Designing a minibinder for a Streptomyces STAS domain protein

The binder covers a patch where strands of the target lie beside a helix, presenting leucines, valines and alanines among aspartates and arginines. The target is a STAS domain-containing protein from Streptomyces, and its partner is a helical minibinder of 74 residues.

Target sequence: MGRGRGPADGAVRDARTCPEPLRPEASARGAGWGERGVEQVPEHETAAPVVRLGGGVVAVPLAGTLDGARGRAVADALPQAVVEQGARCAILDVTGVSSADPPAVRQLLRTVAAVRLTGTECVVCGIRPAVAQAVVRLGLDLGTVVTRTSLDDALAYALRRLSSGAGER

Starting binder: PLSEEDLEEFLMGVVPYLQIKIRQESPDEKKTEKKQARIEEIAKEAKEAYRNSGGNVDAFLAALRKGLRELRAQ

The two are predicted to dock like this:
């Protein structure tokens, strides 16, 4: 196997006990961005930002890897924000999720159910193959979960709930 | 029912939300600045559609969806 790379950067960094195989899957499947060896913190902060959209709507933008830490962060932050804001609708936006651990997806769906028990509508949007496969592997049924294909559709759903006056509390 | 003020509050949340999503998708600051400027234009277009339709929320949503789709396509 030819290794004719420049010798400048191949042998310097991973001498430690790094059992983590780098599998960012930049295998050019429609990406072609050319990752230029950017050295940065491997994980986002595990925060789950809950953004207020006005009108009693909150949203959580998730991106990258949905792992146990992110699932737990959402489980902690979203119900609290719903209560504190008096939210009538919450949007879980998973459009940016490219990798999802099945247990984290289960945690998200449990969080959806918990939010709905408080009388708050909860919409999931942007389900892509990574999340869809986790749902199938867990044998979960999304039939009781409100889903929309895109953020645009989720925003429309949320605003229509507010304008119709369906204030089922 | 929703008023124009309610829709403006909604947009005040949607714009920062889209900014977060754009940063999550690309670290390129030049592309981010262009898309952020277009988000502001999209918000103005959606408000204008609401007013031009005599206060129709569906017109607001249609304009917003159209702008977001165009932003995604470049």
């Amino acid at each position: 196997m030819g290794r004719g790379r420049g010798p400048a950067d191949g042998a310097v960094r991973d001498a430690r006990t790094c059992p983590e195989p780098l599998r960012p899957e930049a295998s050019a499947r429609g990406a072609g961005w050319g990752e230029r060896g950017v050295e940065q913190v491997p994980e986002h902060e595990t925060a789950a930002p809950v953004v207020r959209l006005g009108g009693g709507v909150v949203a959580v933008p998730l991106a990258g890897t949905l792992d146990g830490a992110r699932g737990r962060a959402v489980a902690d932050a979203l119900p609290q924000a719903v209560v504190e804001q008096g939210a009538r609708c919450a949007i879980l936006d998973v459009t940016g999720v490219s990798s999802a651990d099945p247990p984290a997806v289960r945690q998200l769906l449990r969080t959806v159910a918990a939010v709905r028990l408080t009388g708050t509508e909860c919409v999931v949007c942007g389900i892509r193959p990574a999340v869809a496969q986790a749902v199938v592997r867990l044998g979960l049924d999304l039939g009781t979960v409100v889903t929309r294909t895109s953020l645009d559709d989720a925003l429309a759903y949320a605003l229509r709930r507010l304008s119709s006056g369906a204030g089922e509390r | 029912p929703l008023s124009e003020e309610d829709l403006e509050e909604f947009l005040m949340g949607v714009v920062p939300y889209l900014q977060i999503k754009i940063r999550q998708e690309s670290p390129d600051e030049k592309k981010t600045e262009k898309k952020q400027a277009r988000i502001e234009e999209i918000a103005k277009e959606a408000k204008e559609a609401y007013r031009n339709s005599g206060g129709n929320v569906d017109a607001f949503l249609a304009a917003l969806r159209k702008g977001l789709r165009e932003l995604r396509a470049q």

All structures and shifts in binding described here come from prediction, not measurement. Each design makes one change to the template, meaning the best binder so far, beginning with the starting sequence.

Design 1. Q: What does L68->E do in the binder's third helix? A: It is predicted to be harmless, and the template stays. Leucine rests against target D152, whereas glutamate touches target L151 and brings a like charge near D152. The binder's D58 and R72 lose their salt bridges, but gains elsewhere, including a backbone hydrogen bond from its F10 to target L53, may compensate.

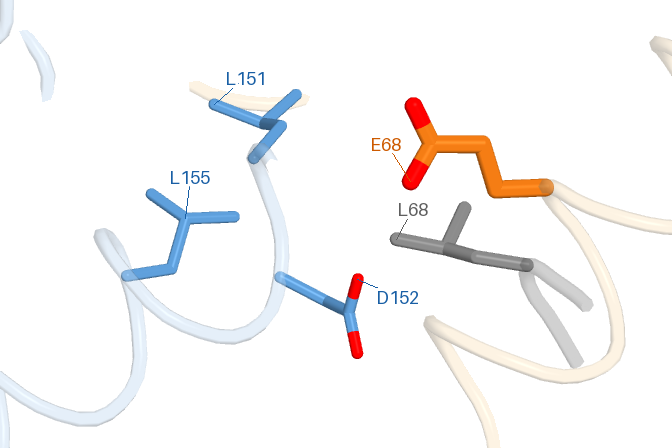
L68->E, with the old side chain gray, the new one orange, and target L151, D152 and L155 blue. The close-ups each come from a single predicted structure, whose polar contacts are dashed; a bond that most other predictions lack is treated as absent in the text.

Design 2. Q: How does Y17->D fare in the binder's first helix? A: The modelled interface deteriorates severely. Tyrosine spans target V51, L53, A59, P61 and L151 and hydrogen-bonds to D93. With aspartate, the binder has no reliable placement, probably because a short acid cannot cover this largely nonpolar surface.

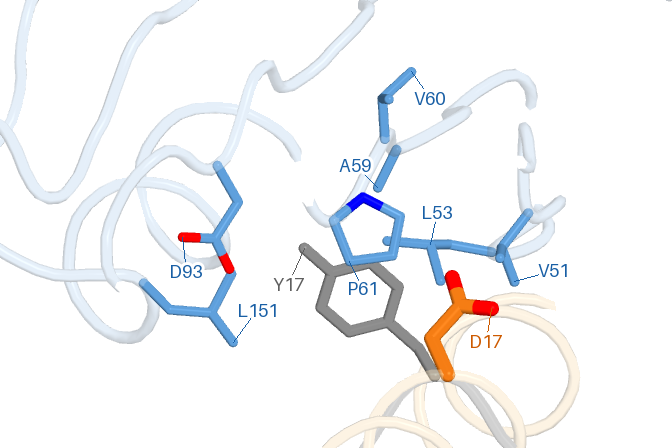
Y17->D laid onto the template's pose, near target V51, L53, P61, D93 and L151.

Design 3. Q: What follows from E25->P in the same helix? A: This is predicted to be harmful. The glutamate has no consistent target contact, yet replacing it leaves the binding arrangement uncertain. Lost contacts cannot explain this, though proline may disturb the helix.

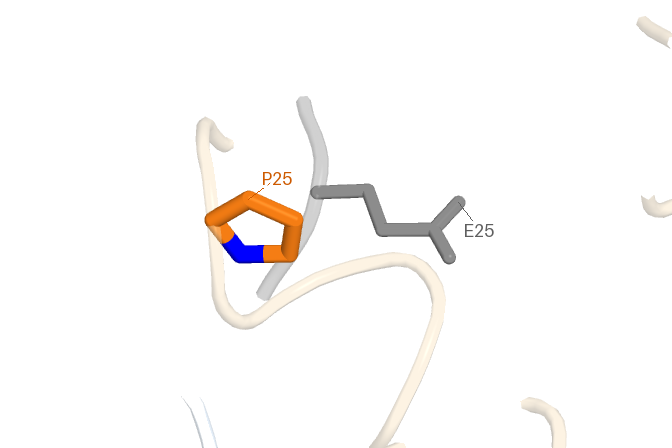
E25->P, with no target residue near enough to draw.

Design 4. Q: And F10->L, also in the first helix? A: The modelled interface deteriorates. Phenylalanine lies against target L53, V57, L155 and L159. Leucine adds contact with target G54 and a backbone hydrogen bond to L53 but misses L155, while the binder's own V57 loses target L159. The smaller side chain seems less able to span strands and helix.

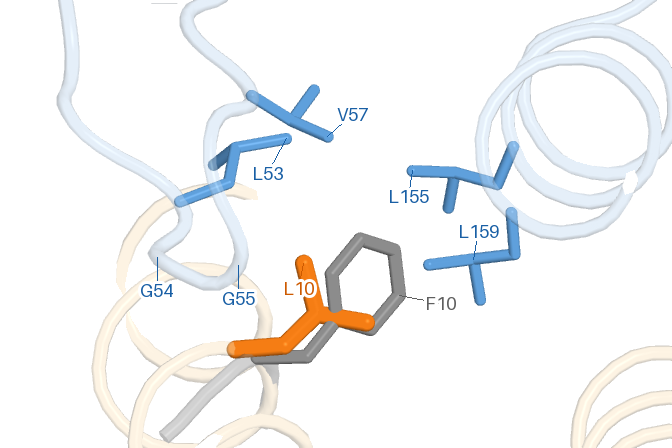
F10->L among target L53, G54, V57, L155 and L159.

Design 5. Q: What happens with L2->N in the binder's opening loop? A: The prediction is that it is harmful. Leucine touches target L159 and S163, but the asparagine variant cannot be placed with confidence. A polar amide may be a poor cover for this end of the target helix.

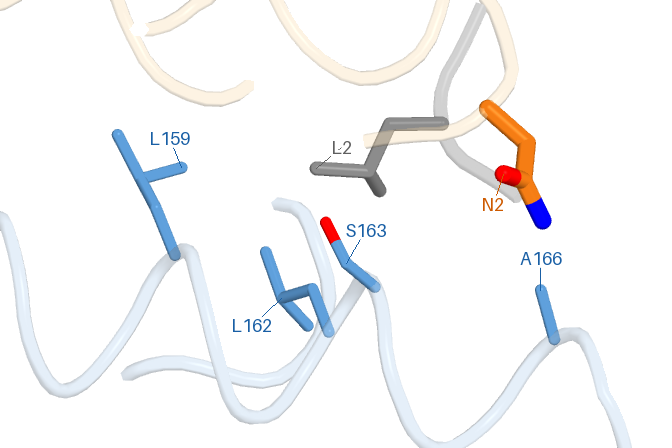
L2->N near target L159, L162, S163 and A166.

Design 6. Q: How does the first helix take L18->F? A: The change is predicted to be harmful. Leucine only grazes target L151, and with phenylalanine the binder's position becomes doubtful. The ring might crowd its neighbours, but the contacts do not settle the cause.

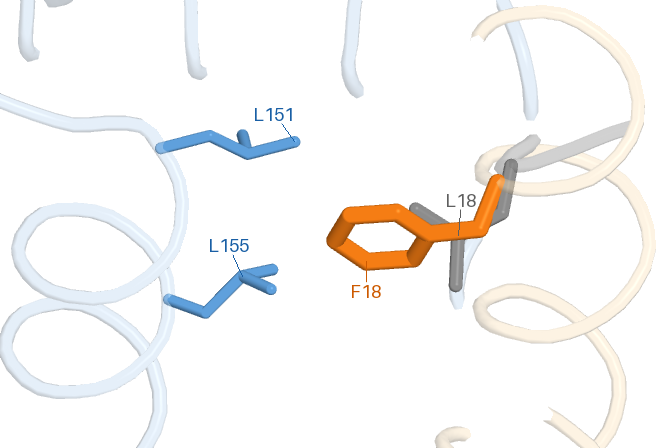
L18->F beside target L151 and L155.

Design 7. Q: What comes of I20->L, further along that helix? A: It is predicted to be harmless, without displacing the template. Isoleucine brushes target V51 and P61, while leucine makes no lasting contact. Some packing disappears elsewhere, including that of binder F10 against target L53, apparently at little cost.

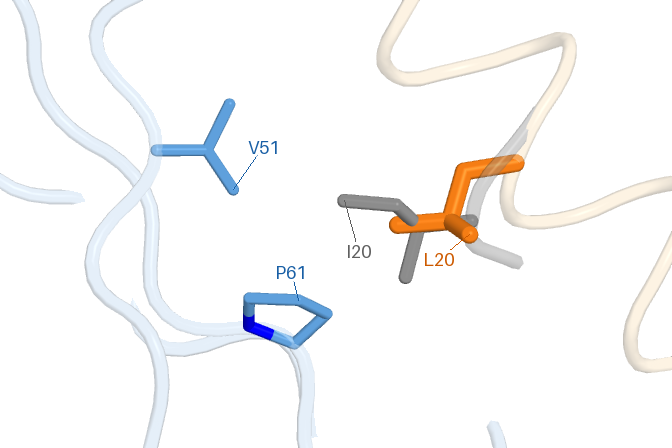
I20->L near target V51 and P61.

Design 8. Q: What is the effect of V57->L in the binder's third helix? A: The modelled interface improves greatly, and this becomes the template. Valine sits against target L159, whereas leucine only skims target L159, R160 and S163, and binder L61 loses its contact with L159. These contacts do not explain the gain. One possibility is that leucine, which suits helices better than valine, steadies the binder.

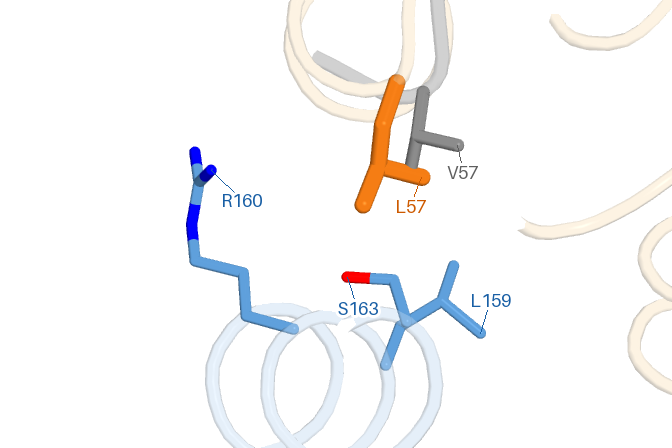
Binder V57->L facing target L159, R160 and S163.

Design 9. Q: What about L61->I, a turn further on? A: It is predicted to be helpful and joins V57->L in the template. Isoleucine keeps leucine's contacts with target A156 and R160 and also reaches L159. Binder R69 gains a salt bridge to target D152, although binder L7 loses target L159. Branching closer to the backbone may fit the target helix more snugly here.

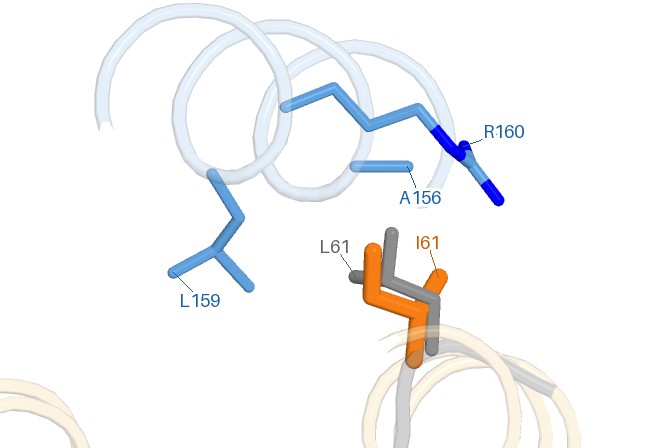
L61->I against target A156, L159 and R160.

Design 10. Q: How does the template respond to F10->A? A: Its modelled interface deteriorates sharply. The ring links target L53 with L155 and L159, and with alanine no convincing complex emerges. As with leucine here, reduced hydrophobic bulk is the likely cause.

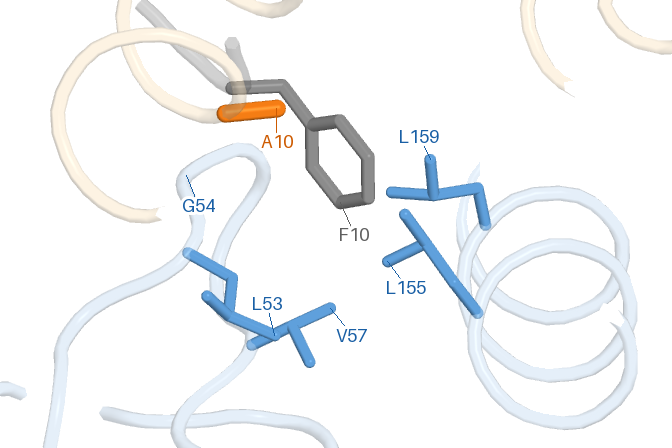
F10->A among target L53, G54, V57, L155 and L159.

Design 11. Q: What does Q24->M do in the first helix? A: The modelled interface holds about level, so the template stays. Glutamine touches target A63 and hydrogen-bonds to the backbone of P61. Methionine instead lies along target P61, L62 and A63, while binder I20 loses P61. Nonpolar packing appears to make up for the hydrogen bond.

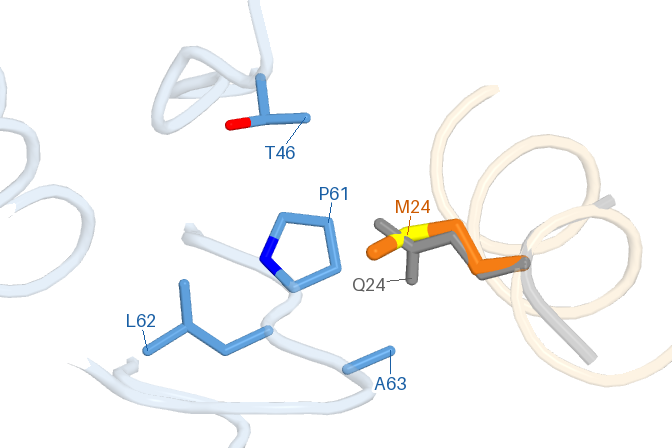
Q24->M near target T46, P61, L62 and A63.

Design 12. Q: Where does Y17->M lead? A: It is predicted to be very harmful. Methionine retains target V51 and L53 but gives up A59, P61, L151 and the hydrogen bond to D93. Binder I20 and Q24 also lose their hold on target P61. Together with the aspartate result, this suggests that the site needs tyrosine's broad ring, its hydroxyl, or both.

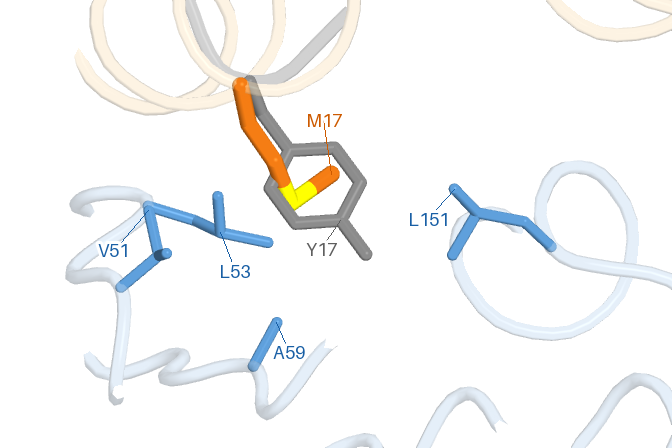
Y17->M, with the old binder laid onto the new pose, near target V51, L53, A59 and L151.

Design 13. Q: What results from Q19->R in the first helix? A: Predicted binding is essentially unchanged, and the template is kept. Neither glutamine nor arginine steadily engages the target, so the added charge presumably has no partner there.

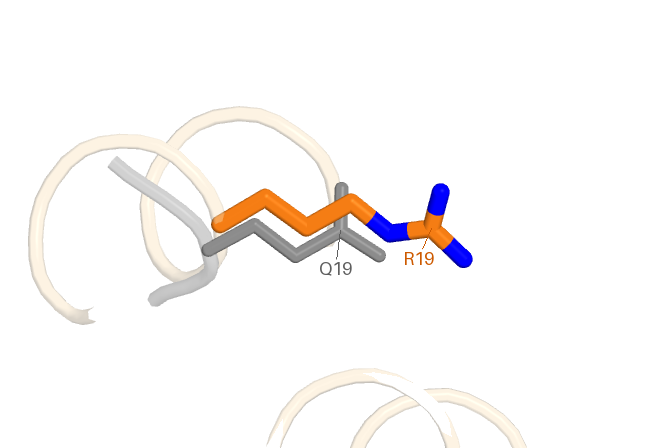
Q19->R, with no target residue within drawing range.

Design 14. Q: How does L2->D play out in the opening loop? A: The modelled interface deteriorates. In this template, leucine meets target L162 and S163, while aspartate hardly reaches S163. Binder P1 picks up target L159 and L162, evidently without making good the loss. Both polar replacements point to a preference for a hydrophobic residue here.

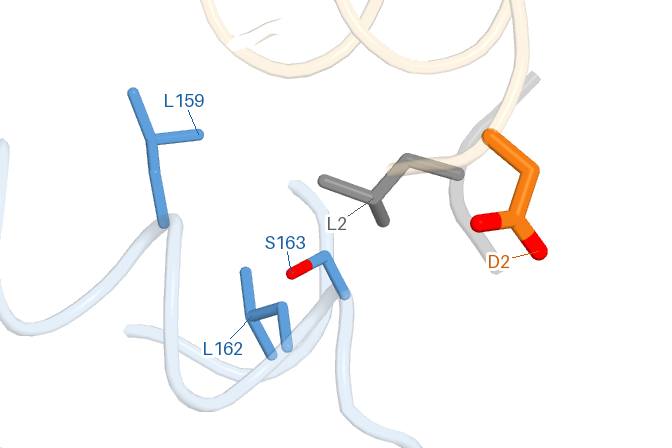
L2->D near target L159, L162 and S163.

Design 15. Q: What does R65->E bring in the third helix? A: The change is predicted to be strongly harmful. Arginine forms salt bridges with target D152 and D153. Glutamate touches target A156 but puts a negative charge beside D153, which probably repels it. Across the interface, binder F10 loses target L53, and binder I20 and Q24 lose their packing and hydrogen bond, respectively, with target P61.

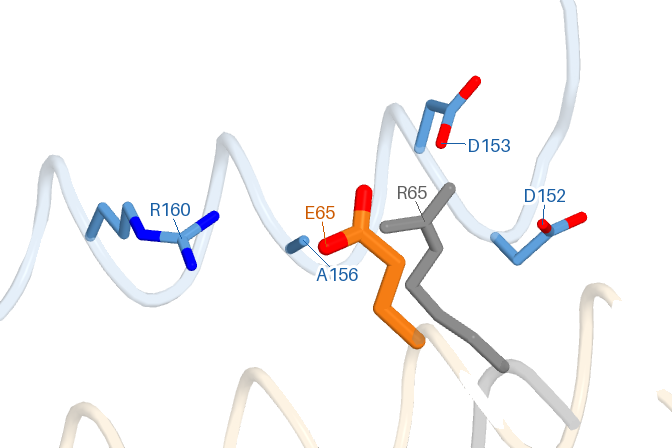
R65->E beside target D152, D153, A156 and R160.

Design 16. Q: And F10->P in the first helix? A: The modelled interface deteriorates badly. Phenylalanine's packing against target L53, L155 and L159 gives way to faint contact with L53 and G54, and binder L2, V14 and I20 shed contacts too. Proline likely leaves the ring's space unfilled and may also distort the helix.

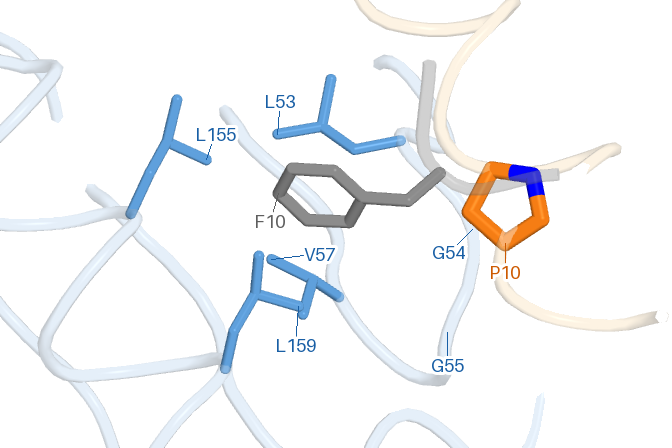
F10->P among target L53, G54, V57, L155 and L159.

Design 17. Q: How does R65->Y compare with the template? A: It is predicted to be highly harmful. Tyrosine still touches target D152 and D153, with a hydrogen bond to D153 replacing the salt bridges. The binder's first helix loses the same contacts as with glutamate. A rigid ring may sit awkwardly here, though the contacts do not establish that.

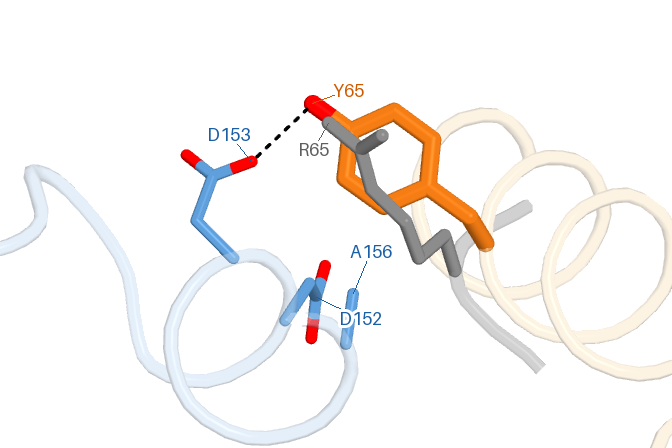
R65->Y beside target D152, D153 and A156.

Design 18. Q: What happens with R65->L? A: It is predicted to be harmless, and the template stands. Leucine rests against target D152 and A156 without arginine's salt bridges, so these appear dispensable. The first helix loses the same contacts as with glutamate and tyrosine, so those losses cannot alone explain their outcomes. Repulsion for glutamate and shape for tyrosine are more plausible causes.

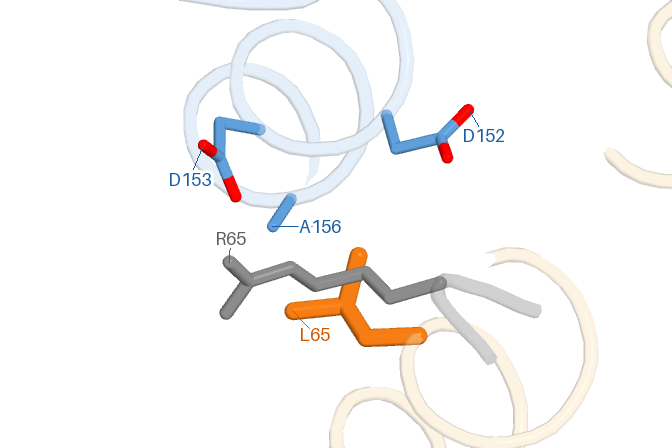
R65->L beside target D152, D153 and A156.

The best binder overall is design 9, which carries V57->L and L61->I. Its interface is confidently modelled and greatly improved over the start.

Final binder: PLSEEDLEEFLMGVVPYLQIKIRQESPDEKKTEKKQARIEEIAKEAKEAYRNSGGNLDAFIAALRKGLRELRAQ

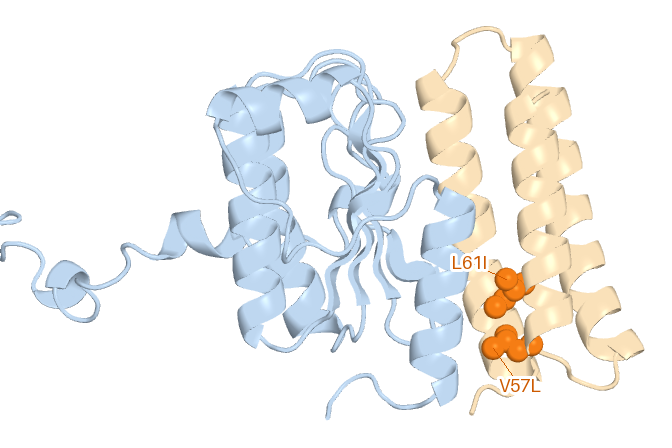
The final complex, with the target pale blue, the binder pale orange, and the side chains from V57->L and L61->I as orange spheres.

What does this target want from a binder? In the first helix, the predictions favor aromatic anchors: F10 joining target L53 to L155 and L159, and Y17 covering the strands while hydrogen-bonding to target D93. Binder K21 also pairs with D93, though its importance is untested. In the third helix, they favor leucine at 57 and isoleucine at 61, near target L159 and R160, and in the opening loop, leucine at 2. Facing the target's acidic D152 and D153, binder position 65 accepts arginine or leucine, while positions 19, 20, 24 and 68 each tolerate the one alternative tried.

The predictions disfavor giving up either aromatic anchor, placing a small polar residue at binder position 2, or introducing phenylalanine at 18, proline at 25, or glutamate or tyrosine at 65.